Nanobody substitutions against a clostridial anti-sigma factor antagonist

Target, an anti-sigma factor antagonist from Clostridia, or possibly one domain of it: MRLLHKKIGNTLVIRPEGELDMSVAEPFRQGVDQLLEQHPGCDLCLDLEAVSFIDSSGLGVILGRYKKLSATRLKMSICSPRPPVKRILELSGVMRIMPVYDSLEQLAQM

Starting nanobody, numbered sequentially along the chain: QVQLVETGGGLVQPGGSLRLSCTASGFTSDPLYATWYRQAPGKQRELVAVILLLIDSTNYTDSVRGRFTISRDNTKNMVYLQMNSLKPEDTAVYYCNVDDAPSWGQGTQVTVSS

Predicted structure:
């Protein structure tokens, strides 16, 4: 899975696209891990602007990366979820675990 | 550090059932999700099932949907995989993982053969 990415300060911003479901969970996990390896010591932000749907398998990948980063005292956040995806993040409890910003500009003000 | 122990594998005939158990310990914080993987000889480890522990939301790979059920014990850090209607192609070493911990258990062998 190819993932668009960029750095803003010490934060690696990764932007997946499409549906984050069981069919892409492993490529998504591997892609994020590969980028994290290429940018050691960076916090992570997942930019969900281009994500139309997410299920429990996609949420699992997000939660696993959160735990991986927390183990090395790095932070994880989400930005720009579309309203249906944001509601899933609320109902699943993800928003209680990590910051969710309405836009990438909110992250950049840090 | 997280330790994972898989049990419950064995030899069964096609159409049979097995229940796998995963005991996880050594967490510094409450687990958020758990997975089952399997690895057949000469193949890559593949994702089989996932459960989000906060809300018990589950998902499965297509080849096991309707036959396998992932679940957990609310009072223990235990995760289960109920496997029904087993087929020869389900033969593999099964591994659990919790929160994508970097360490793996030994796995438990499931063999479906007549």
């Amino acid at each position: 899975m190819r993932l668009l990415h960029k750095k803003i300060g010490n934060t690696l911003v990764i932007r997946p696209e499409g549906e984050l479901d069981m069919s892409v969970a492993e490529p998504f996990r591997q892609g994020v891990d590969q980028l994290l390896e290429q940018h050691p010591g960076c916090d992570l932000c997942l930019d969900l602007e281009a994500v139309s749907f997410i299920d429990s398998s996609g949420l699992g990948v997000i939660l696993g990366r959160y735990k991986k980063l927390s183990a090395t005292r790095l932070k994880m956040s989400i930005c720009s979820p579309r309203p249906p995806v944001k509601r899933i993040l609320e109902l699943s409890g993800v928003m209680r675990i990590m910051p969710v910003y309405d836009s990438l500009e909110q992250l950049a003000q840090m | 550090q997280v330790q994972l122990v898989e049990t419950g594998g064995g030899l069964v005939q096609p159409g049979g059932s097995l229940r796998l158990s995963c005991t996880a310990s050594g967490f510094t914080s409450d687990p958020l999700y758990a997975t089952w993987y399997r690895q057949a000889p000469g193949k890559q480890r593949e994702l089989v099932a996932v459960i989000l522990l906060l809300i018990d939301s589950t998902n499965y790979t297509d080849s096991v949907r309707g036959r396998f059920t992932i679940s957990r014990d609310n009072t223990k850090n235990m995760v289960y995989l109920q496997m029904n209607s087993l087929k020869p192609e389900d033969t593999a070493v099964y591994y659990c993982n919790v929160d994508d911990a970097p360490s793996w258990g030994q796995g438990t062998q499931v063999t479906v053969s007549s």

All structures and outcomes here are computed predictions, and none has been tested by experiment.

1. The first variant changes P to E at position 102 in the binder's CDR3, where the proline makes no lasting contact with the target. The predicted effect on binding is neutral. The glutamate finds no steady partner either, which probably explains why the added charge matters so little. The starting design remains the template, meaning the best design so far, on which the next variant is built.

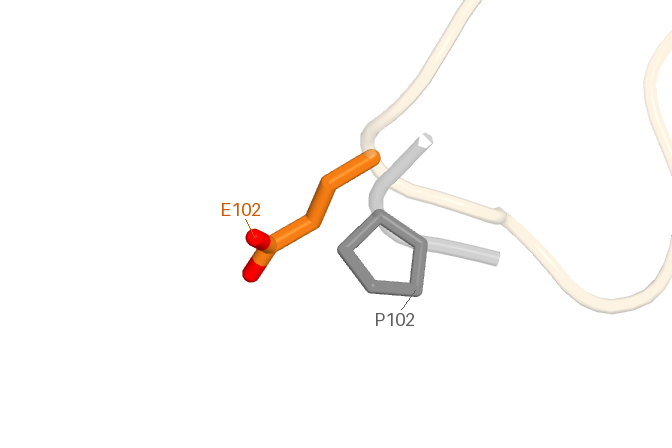
P to E at binder position 102, with no target residue near enough to draw; close-ups show old side chains in gray, new ones in orange and target residues in blue. In every panel, a dashed line is a polar contact in that particular model; the text goes by what most predictions agree on, which may be fewer bonds.

2. This variant changes V to A at position 50 in CDR2 and D to S at position 100 in CDR3. V50 rests against target S57, while D100 forms salt bridges with target R29 and R65 and lies against G64. Following these substitutions, the binder is predicted to bind much more weakly. No reliable complex emerges. Alanine fills less space and serine has no charge to offer the arginines, so either could be responsible. The template is unchanged.

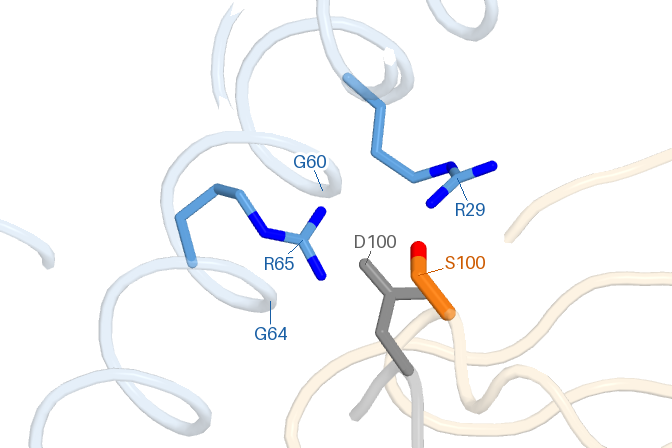
D to S at binder position 100, with target R29, G60, G64 and R65.

3. The substitutions are D to A at position 30 in CDR1 and L to Q at position 52 in CDR2. D30 makes a backbone hydrogen bond to target K67, and L52 sits against target S56 and L59. Relative to the template, the variant is expected to bind far worse. Its placement on the target is uncertain. Alanine could in principle keep a backbone bond, which casts suspicion on the polar glutamine beside target L59, but this pair cannot separate the effects. Neither is kept.

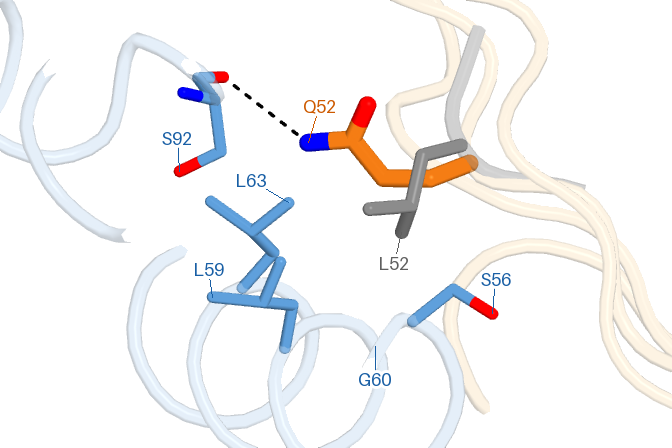
L to Q at binder position 52, with target S56, L59, G60, L63 and S92.

4. Here L becomes V at position 52 and D becomes T at position 99 in CDR3. L52 touches target S56 and L59, and D99 lies along target K67 and forms a salt bridge with it. The predicted affinity comes out far behind the template's. There is no dependable structure to inspect. Valine may be too short to reach the leucine's partners, and threonine cannot replace the charge pairing with the lysine. Both are dropped.

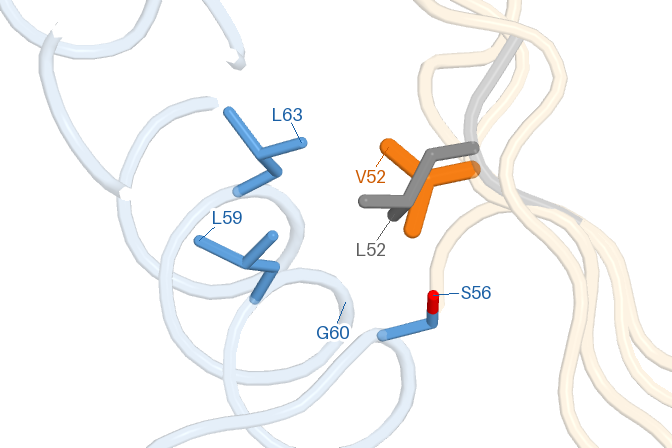
L to V at binder position 52, with target S56, L59, G60 and L63.

5. This variant changes P to L at position 31 in CDR1 and N to T at position 59 in CDR2. P31 only grazes target K67, while N59 touches target M22 and hydrogen-bonds to D55. Put simply, the pair is predicted to make the binder stick much more tightly. L31 remains at the fringe of K67. T59 gives up the hydrogen bond and settles against target D55, S56 and S57. A compact, branched side chain may fit this turn into a helix better, although removing the proline could also help by relaxing CDR1. Both substitutions enter the template.

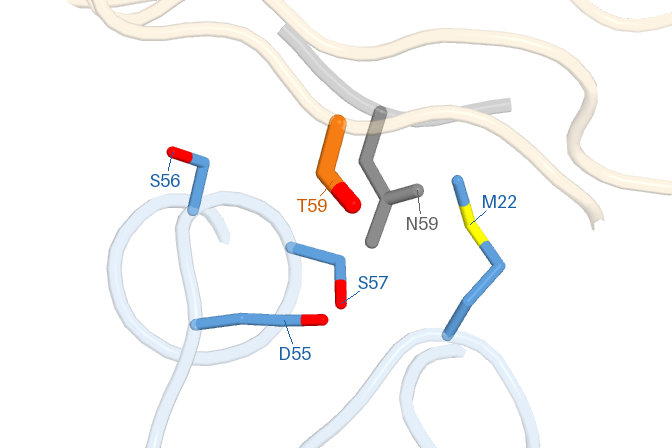
N to T at binder position 59, with target M22, D55, S56 and S57.

6. The substitutions are L to I at position 52 and T to V at position 59. L52 contacts target S56 and L59, and binder T59 contacts target D55, S56 and S57. Their predicted effect on binding is negative. I52 keeps the leucine's partners and adds target L63, and V59 keeps the threonine's and adds M22, while the binder's framework Y37 no longer rests on target E26. Extra contacts evidently need not mean a better fit. The cost may lie in the altered branching at 52 or the missing hydroxyl at 59, in polar surroundings. The template stands.

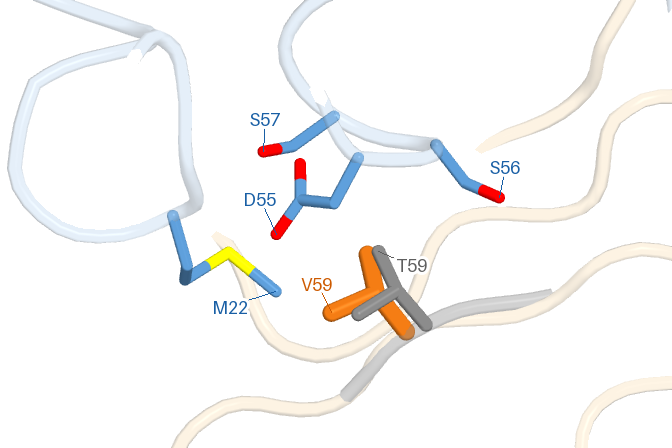
T to V at binder position 59, with target M22, D55, S56 and S57.

7. This variant changes D to T at position 30 and D to N at position 100. D30 has its backbone bond to target K67, and D100 lies against target R29 and pairs with both R29 and R65. Following these substitutions, modelled binding is much weaker. The binder takes up no trustworthy position. Asparagine is nearly the shape of aspartate but neutral, so lost charge pairing is a plausible cause, though T30 may contribute. Neither is carried forward.

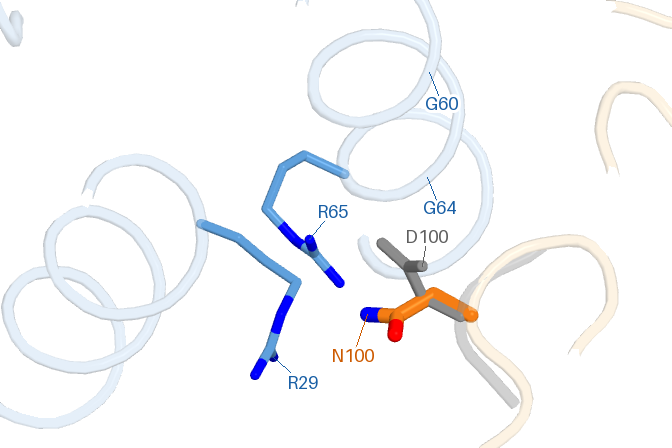
D to N at binder position 100, with target R29, G60, G64 and R65.

8. The sole substitution is D to I at position 100, the binder's salt-bridge partner for target R29 and R65. Relative to the template, the variant is predicted to bind far worse. No convincing complex forms, and this time the loss belongs to one position. Isoleucine presumably leaves the arginines without a countercharge. A need for negative charge here would also fit the earlier variants carrying serine and asparagine. D100 stays.

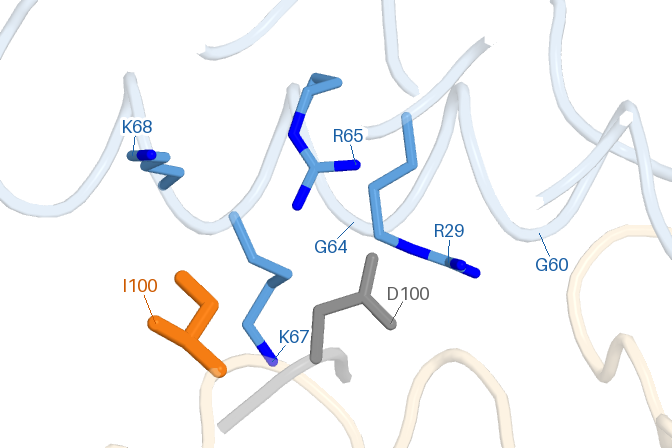
D to I at binder position 100, overlaid on the template's pose, with target R29, G60, G64, R65, K67 and K68.

9. This variant changes only L to Q at position 52, where the leucine meets target S56 and L59. Its computed affinity falls far behind the template's. The binding geometry is unresolved. Glutamine is similar in size, but its amide probably makes a poor neighbour for target L59 and is costly to shield from water. This substitution could therefore account for the result of variant 3 without any help from A30. L52 stays.

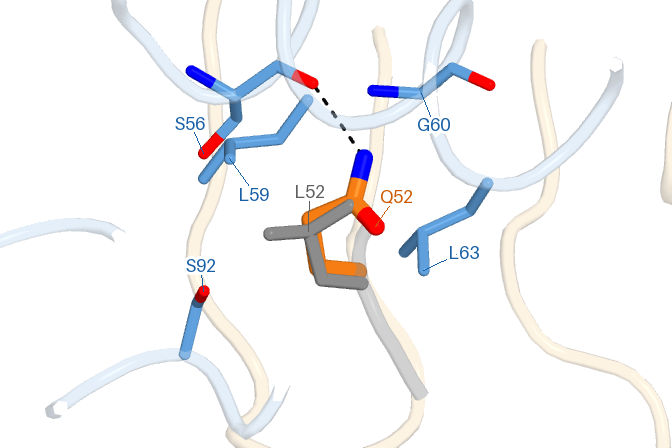
L to Q at binder position 52, with target S56, L59, G60, L63 and S92.

10. Here Y becomes L at position 33 in CDR1, together with L to Q at position 52. Y33 hydrogen-bonds to the backbone of target G60 and covers G60, L63 and G64, while L52 touches target S56 and L59. The pair is predicted to make the binder stick much less tightly. The binder docks differently, with L33 against target S56, L59 and L63, and Q52 against L63. The new leucine seems to take over the hydrophobic site that position 52 leaves. Since Q52 is damaging alone, little can be concluded about L33. The template is retained.

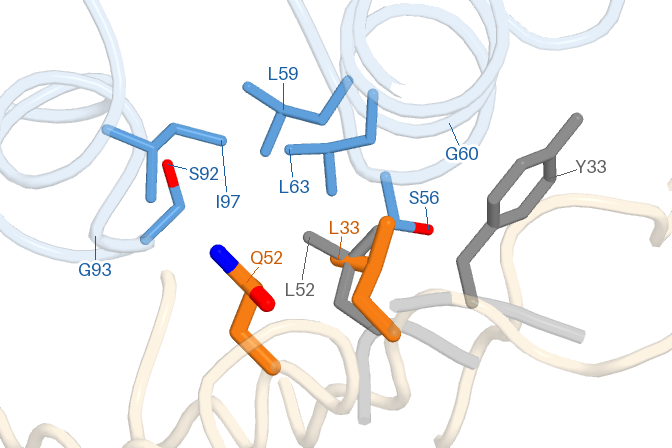
Y to L at binder position 33 and L to Q at 52, with target S56, L59, G60, L63, S92, G93 and I97.

11. The substitution is L to F at position 52, again at the contact with target S56 and L59. The predicted effect on binding is strongly negative. The variant has no well-defined place on the target. Phenylalanine is hydrophobic, so that property alone is not enough, and its broad, rigid ring may not fit against this helix. Taken with the glutamine result, this suggests that both shape and nonpolar character matter. The leucine is kept.

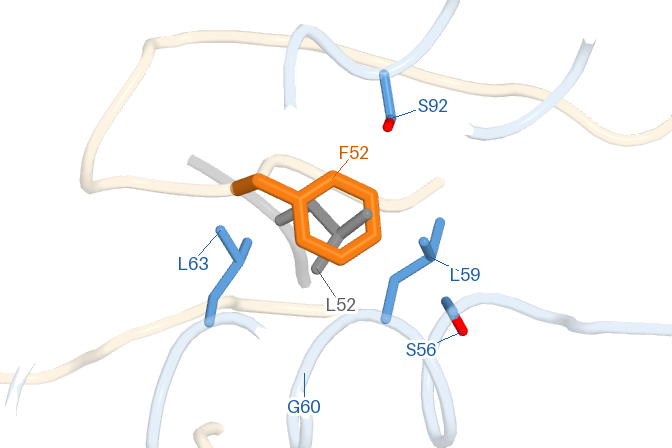
L to F at binder position 52, with target S56, L59, G60, L63 and S92.

12. This variant changes Y to S at position 33 and D to L at position 99. Y33 bonds to the backbone of target G60 and lies over G60, L63 and G64, and D99 pairs with target K67. Following these substitutions, the binder is expected to bind much more weakly. No credible arrangement is found. Serine is probably too short to reach the G60 backbone, and leucine cannot form a salt bridge, but their shares of the loss are unknown. Both are discarded.

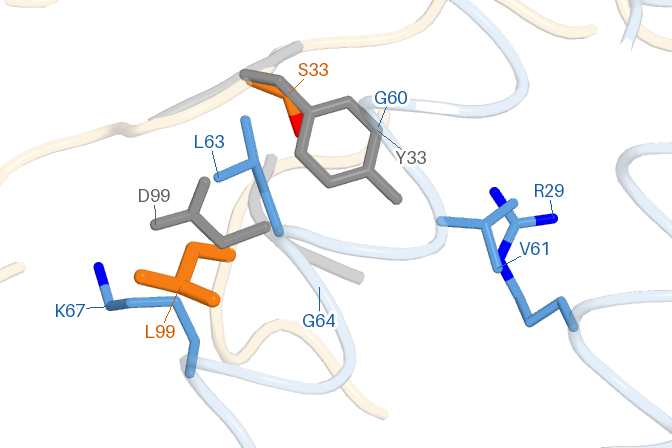
Y to S at binder position 33 and D to L at 99, overlaid on the template's pose, with target R29, G60, V61, L63, G64 and K67.

13. The substitutions are T to Y at position 58 in CDR2 and D to T at position 99. T58 just brushes target S56, and D99 holds the salt bridge to target K67. Relative to the template, predicted binding is far worse. The complex is too uncertain to read contacts from. Loss of the acidic side chain at 99 is shared with variants 4 and 12, though a bulky tyrosine at 58 could also disturb CDR2. The template does not change.

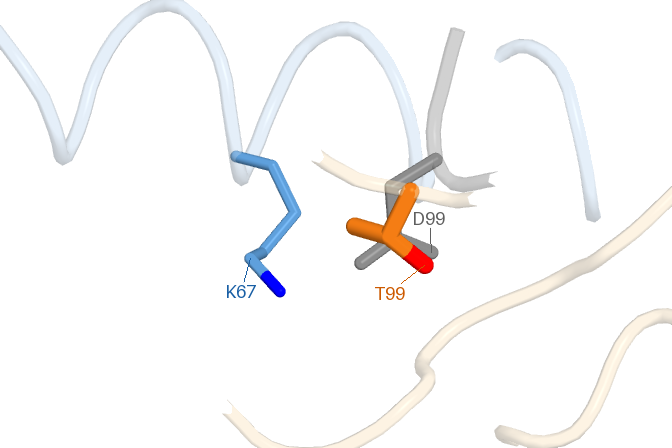
D to T at binder position 99, overlaid on the template's pose, with target K67.

14. This variant changes T to S at position 58 and P to E at position 102. T58 has only a glancing contact with target S56, and P102 has no stable partner. The predicted affinity comes out ahead of the template's. S58 still only skims S56 and E102 finds nothing steady to touch, so the contacts do not explain the gain. E102 alone is neutral in the starting design, which hints at S58 or the combination, but neither is tested alone on this template. Both are carried forward.

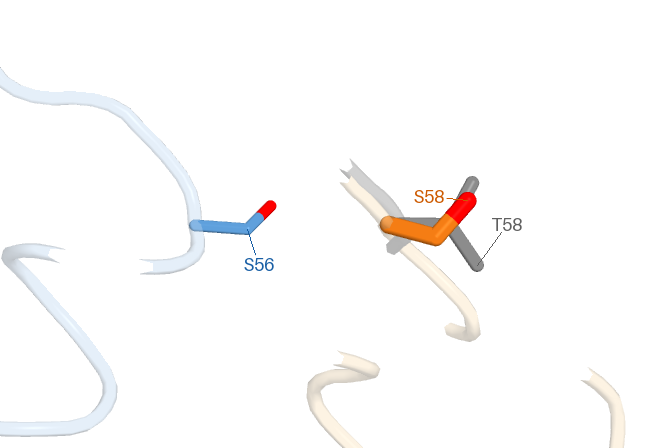
T to S at binder position 58, with target S56.

15. Here L becomes S at position 52 and D becomes Y at position 99. L52 rests on target S56 and L59, and D99 pairs with target K67. In the prediction, the pair makes the binder stick far less tightly. No reliable binding mode appears. Serine would leave the leucine's space largely empty, and tyrosine could lie along the lysine but cannot balance its charge. Either may be enough to cause the loss, and neither is kept.

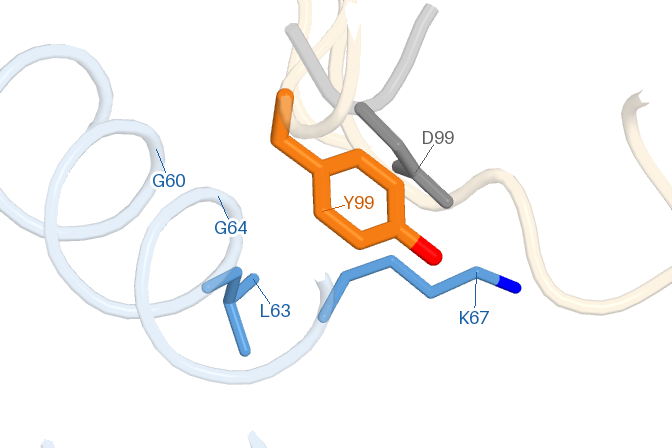
D to Y at binder position 99, with target G60, L63, G64 and K67.

16. The substitutions are S to G at position 58 and T to I at position 59. S58 lightly touches target S56, and in the current template T59 contacts target M22, D55, S56 and S57. The computed effect on binding is strongly negative. The binder's position cannot be established. Glycine may loosen the end of CDR2, while isoleucine brings more bulk and no hydroxyl to a mostly polar site. The template keeps S58 and T59.

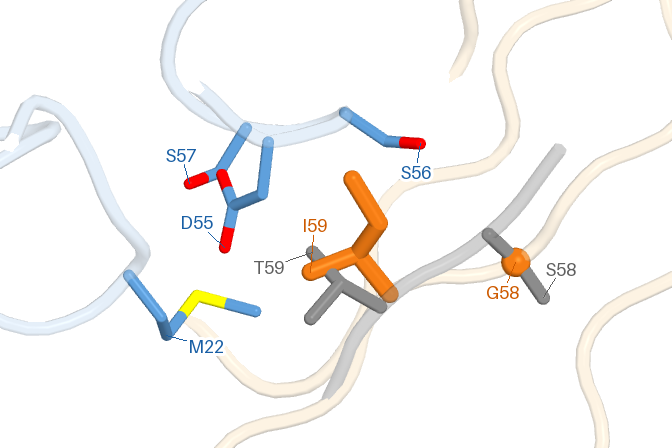
S to G at binder position 58 and T to I at 59, overlaid on the template's pose, with target M22, D55, S56 and S57.

17. This variant changes only T to L at position 59, which faces target M22, D55, S56 and S57. Following the substitution, the binder is predicted to bind much more weakly. No dependable complex results. Despite the nearby methionine, the site seems to prefer a small, partly polar side chain to a larger hydrophobic one. That reading also agrees with the variants carrying valine and isoleucine here. T59 stays.

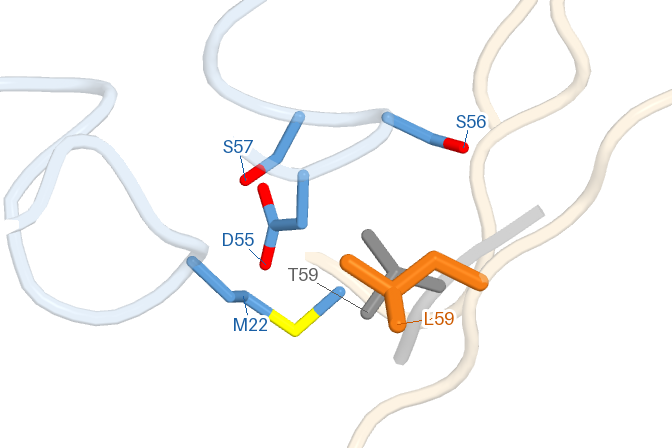
T to L at binder position 59, with target M22, D55, S56 and S57.

18. The substitutions are Y to E at position 33 and T back to N at position 59. In this template Y33 hydrogen-bonds to target R29 and the G60 backbone and rests on G60, while T59 touches target M22, D55, S56 and S57. Relative to the template, the variant is expected to bind far worse. E33 touches G60 but makes neither hydrogen bond, and N59 is left with a hydrogen bond to D55. Binder V50 gains target S56 and D100 gains G64, but binder Y37 loses its bond to R29. Glutamate cannot donate a hydrogen bond to a backbone carbonyl, and the asparagine may undo part of the gain in variant 5. Neither is adopted.

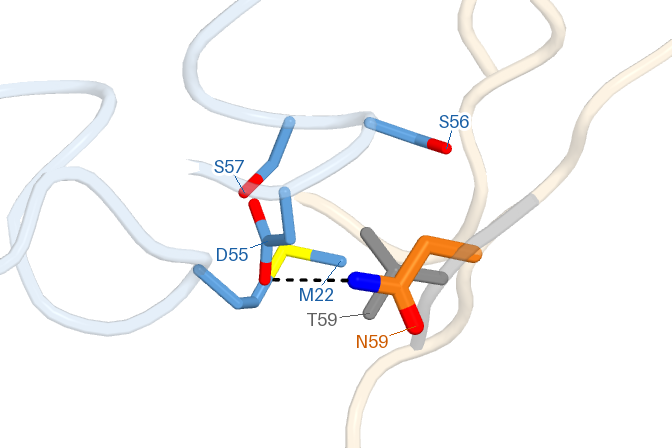
T to N at binder position 59, with target M22, D55, S56 and S57.

19. This variant changes Y to Q at position 33, where the tyrosine lies on target G60 and hydrogen-bonds to its backbone and to R29. The predicted affinity comes out ahead of the template's. Q33 keeps both the backbone bond and the contact with G60, but lets go of R29. Binder D100 now reaches target G64, and T59 leaves M22. Glutamine can donate a hydrogen bond as tyrosine does, and its slimmer shape may let the binder sit closer to the helix. Q33 enters the template.

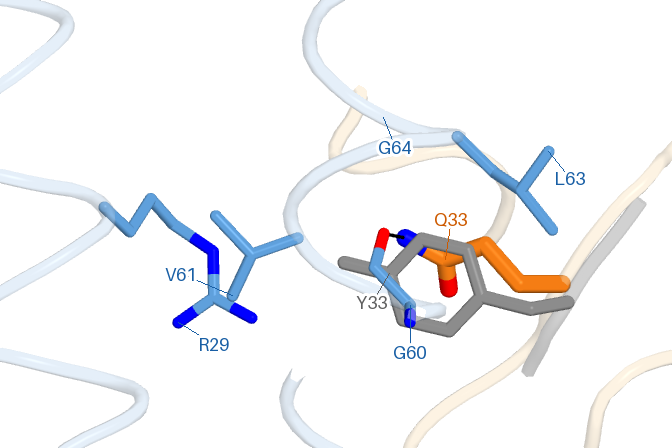
Y to Q at binder position 33, with target R29, G60, V61, L63 and G64.

Variant 19 is the best design overall. It carries L31, Q33, S58, T59 and E102, has a confidently modelled interface, and is predicted to bind far better than the starting nanobody.

Final sequence: QVQLVETGGGLVQPGGSLRLSCTASGFTSDLLQATWYRQAPGKQRELVAVILLLIDSSTYTDSVRGRFTISRDNTKNMVYLQMNSLKPEDTAVYYCNVDDAESWGQGTQVTVSS

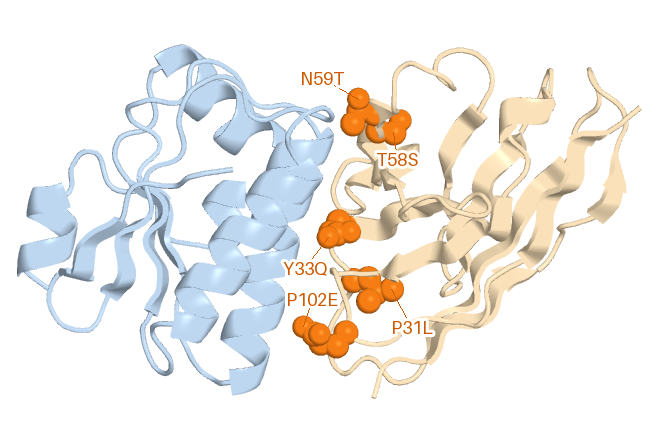
The final complex, with the target in pale blue, the binder in pale orange and the side chains that differ from the start as orange spheres.

The predictions favor a binder that covers the target helix from S56 to K67 and meets the basic residues around it with acidic ones. Binder D100 pairs with target R29 and R65, and D99 pairs with K67, which also hydrogen-bonds to binder S29 and D30. Every variant that replaces one of these aspartates fares much worse, although only position 100 is tested alone.

At binder position 52 the predictions favor leucine against target S56 and L59. Glutamine and phenylalanine are each harmful alone, and no pair containing valine, isoleucine or serine helps. Position 59 appears to want a small, partly polar side chain such as threonine beside target S56 and S57, so larger hydrophobic residues are best avoided. Position 33 appears to want a neutral hydrogen-bond donor long enough to reach the backbone of target G60, with glutamine preferred to tyrosine.

Other contacts persist from the starting design to the final one without being varied. Binder L32 lies against target L63, Y66, K67 and I97, framework Y37 bonds to target E26 and R29, framework L47 touches target M22, and binder I55 touches target S92. These are reasonable to preserve. The peripheral binder positions 31, 58 and 102 accept the changes that are kept, but their individual benefits are unproven. Overall, the predictions favor keeping the salt bridges and L52 intact and refining the fit around them with compact polar side chains.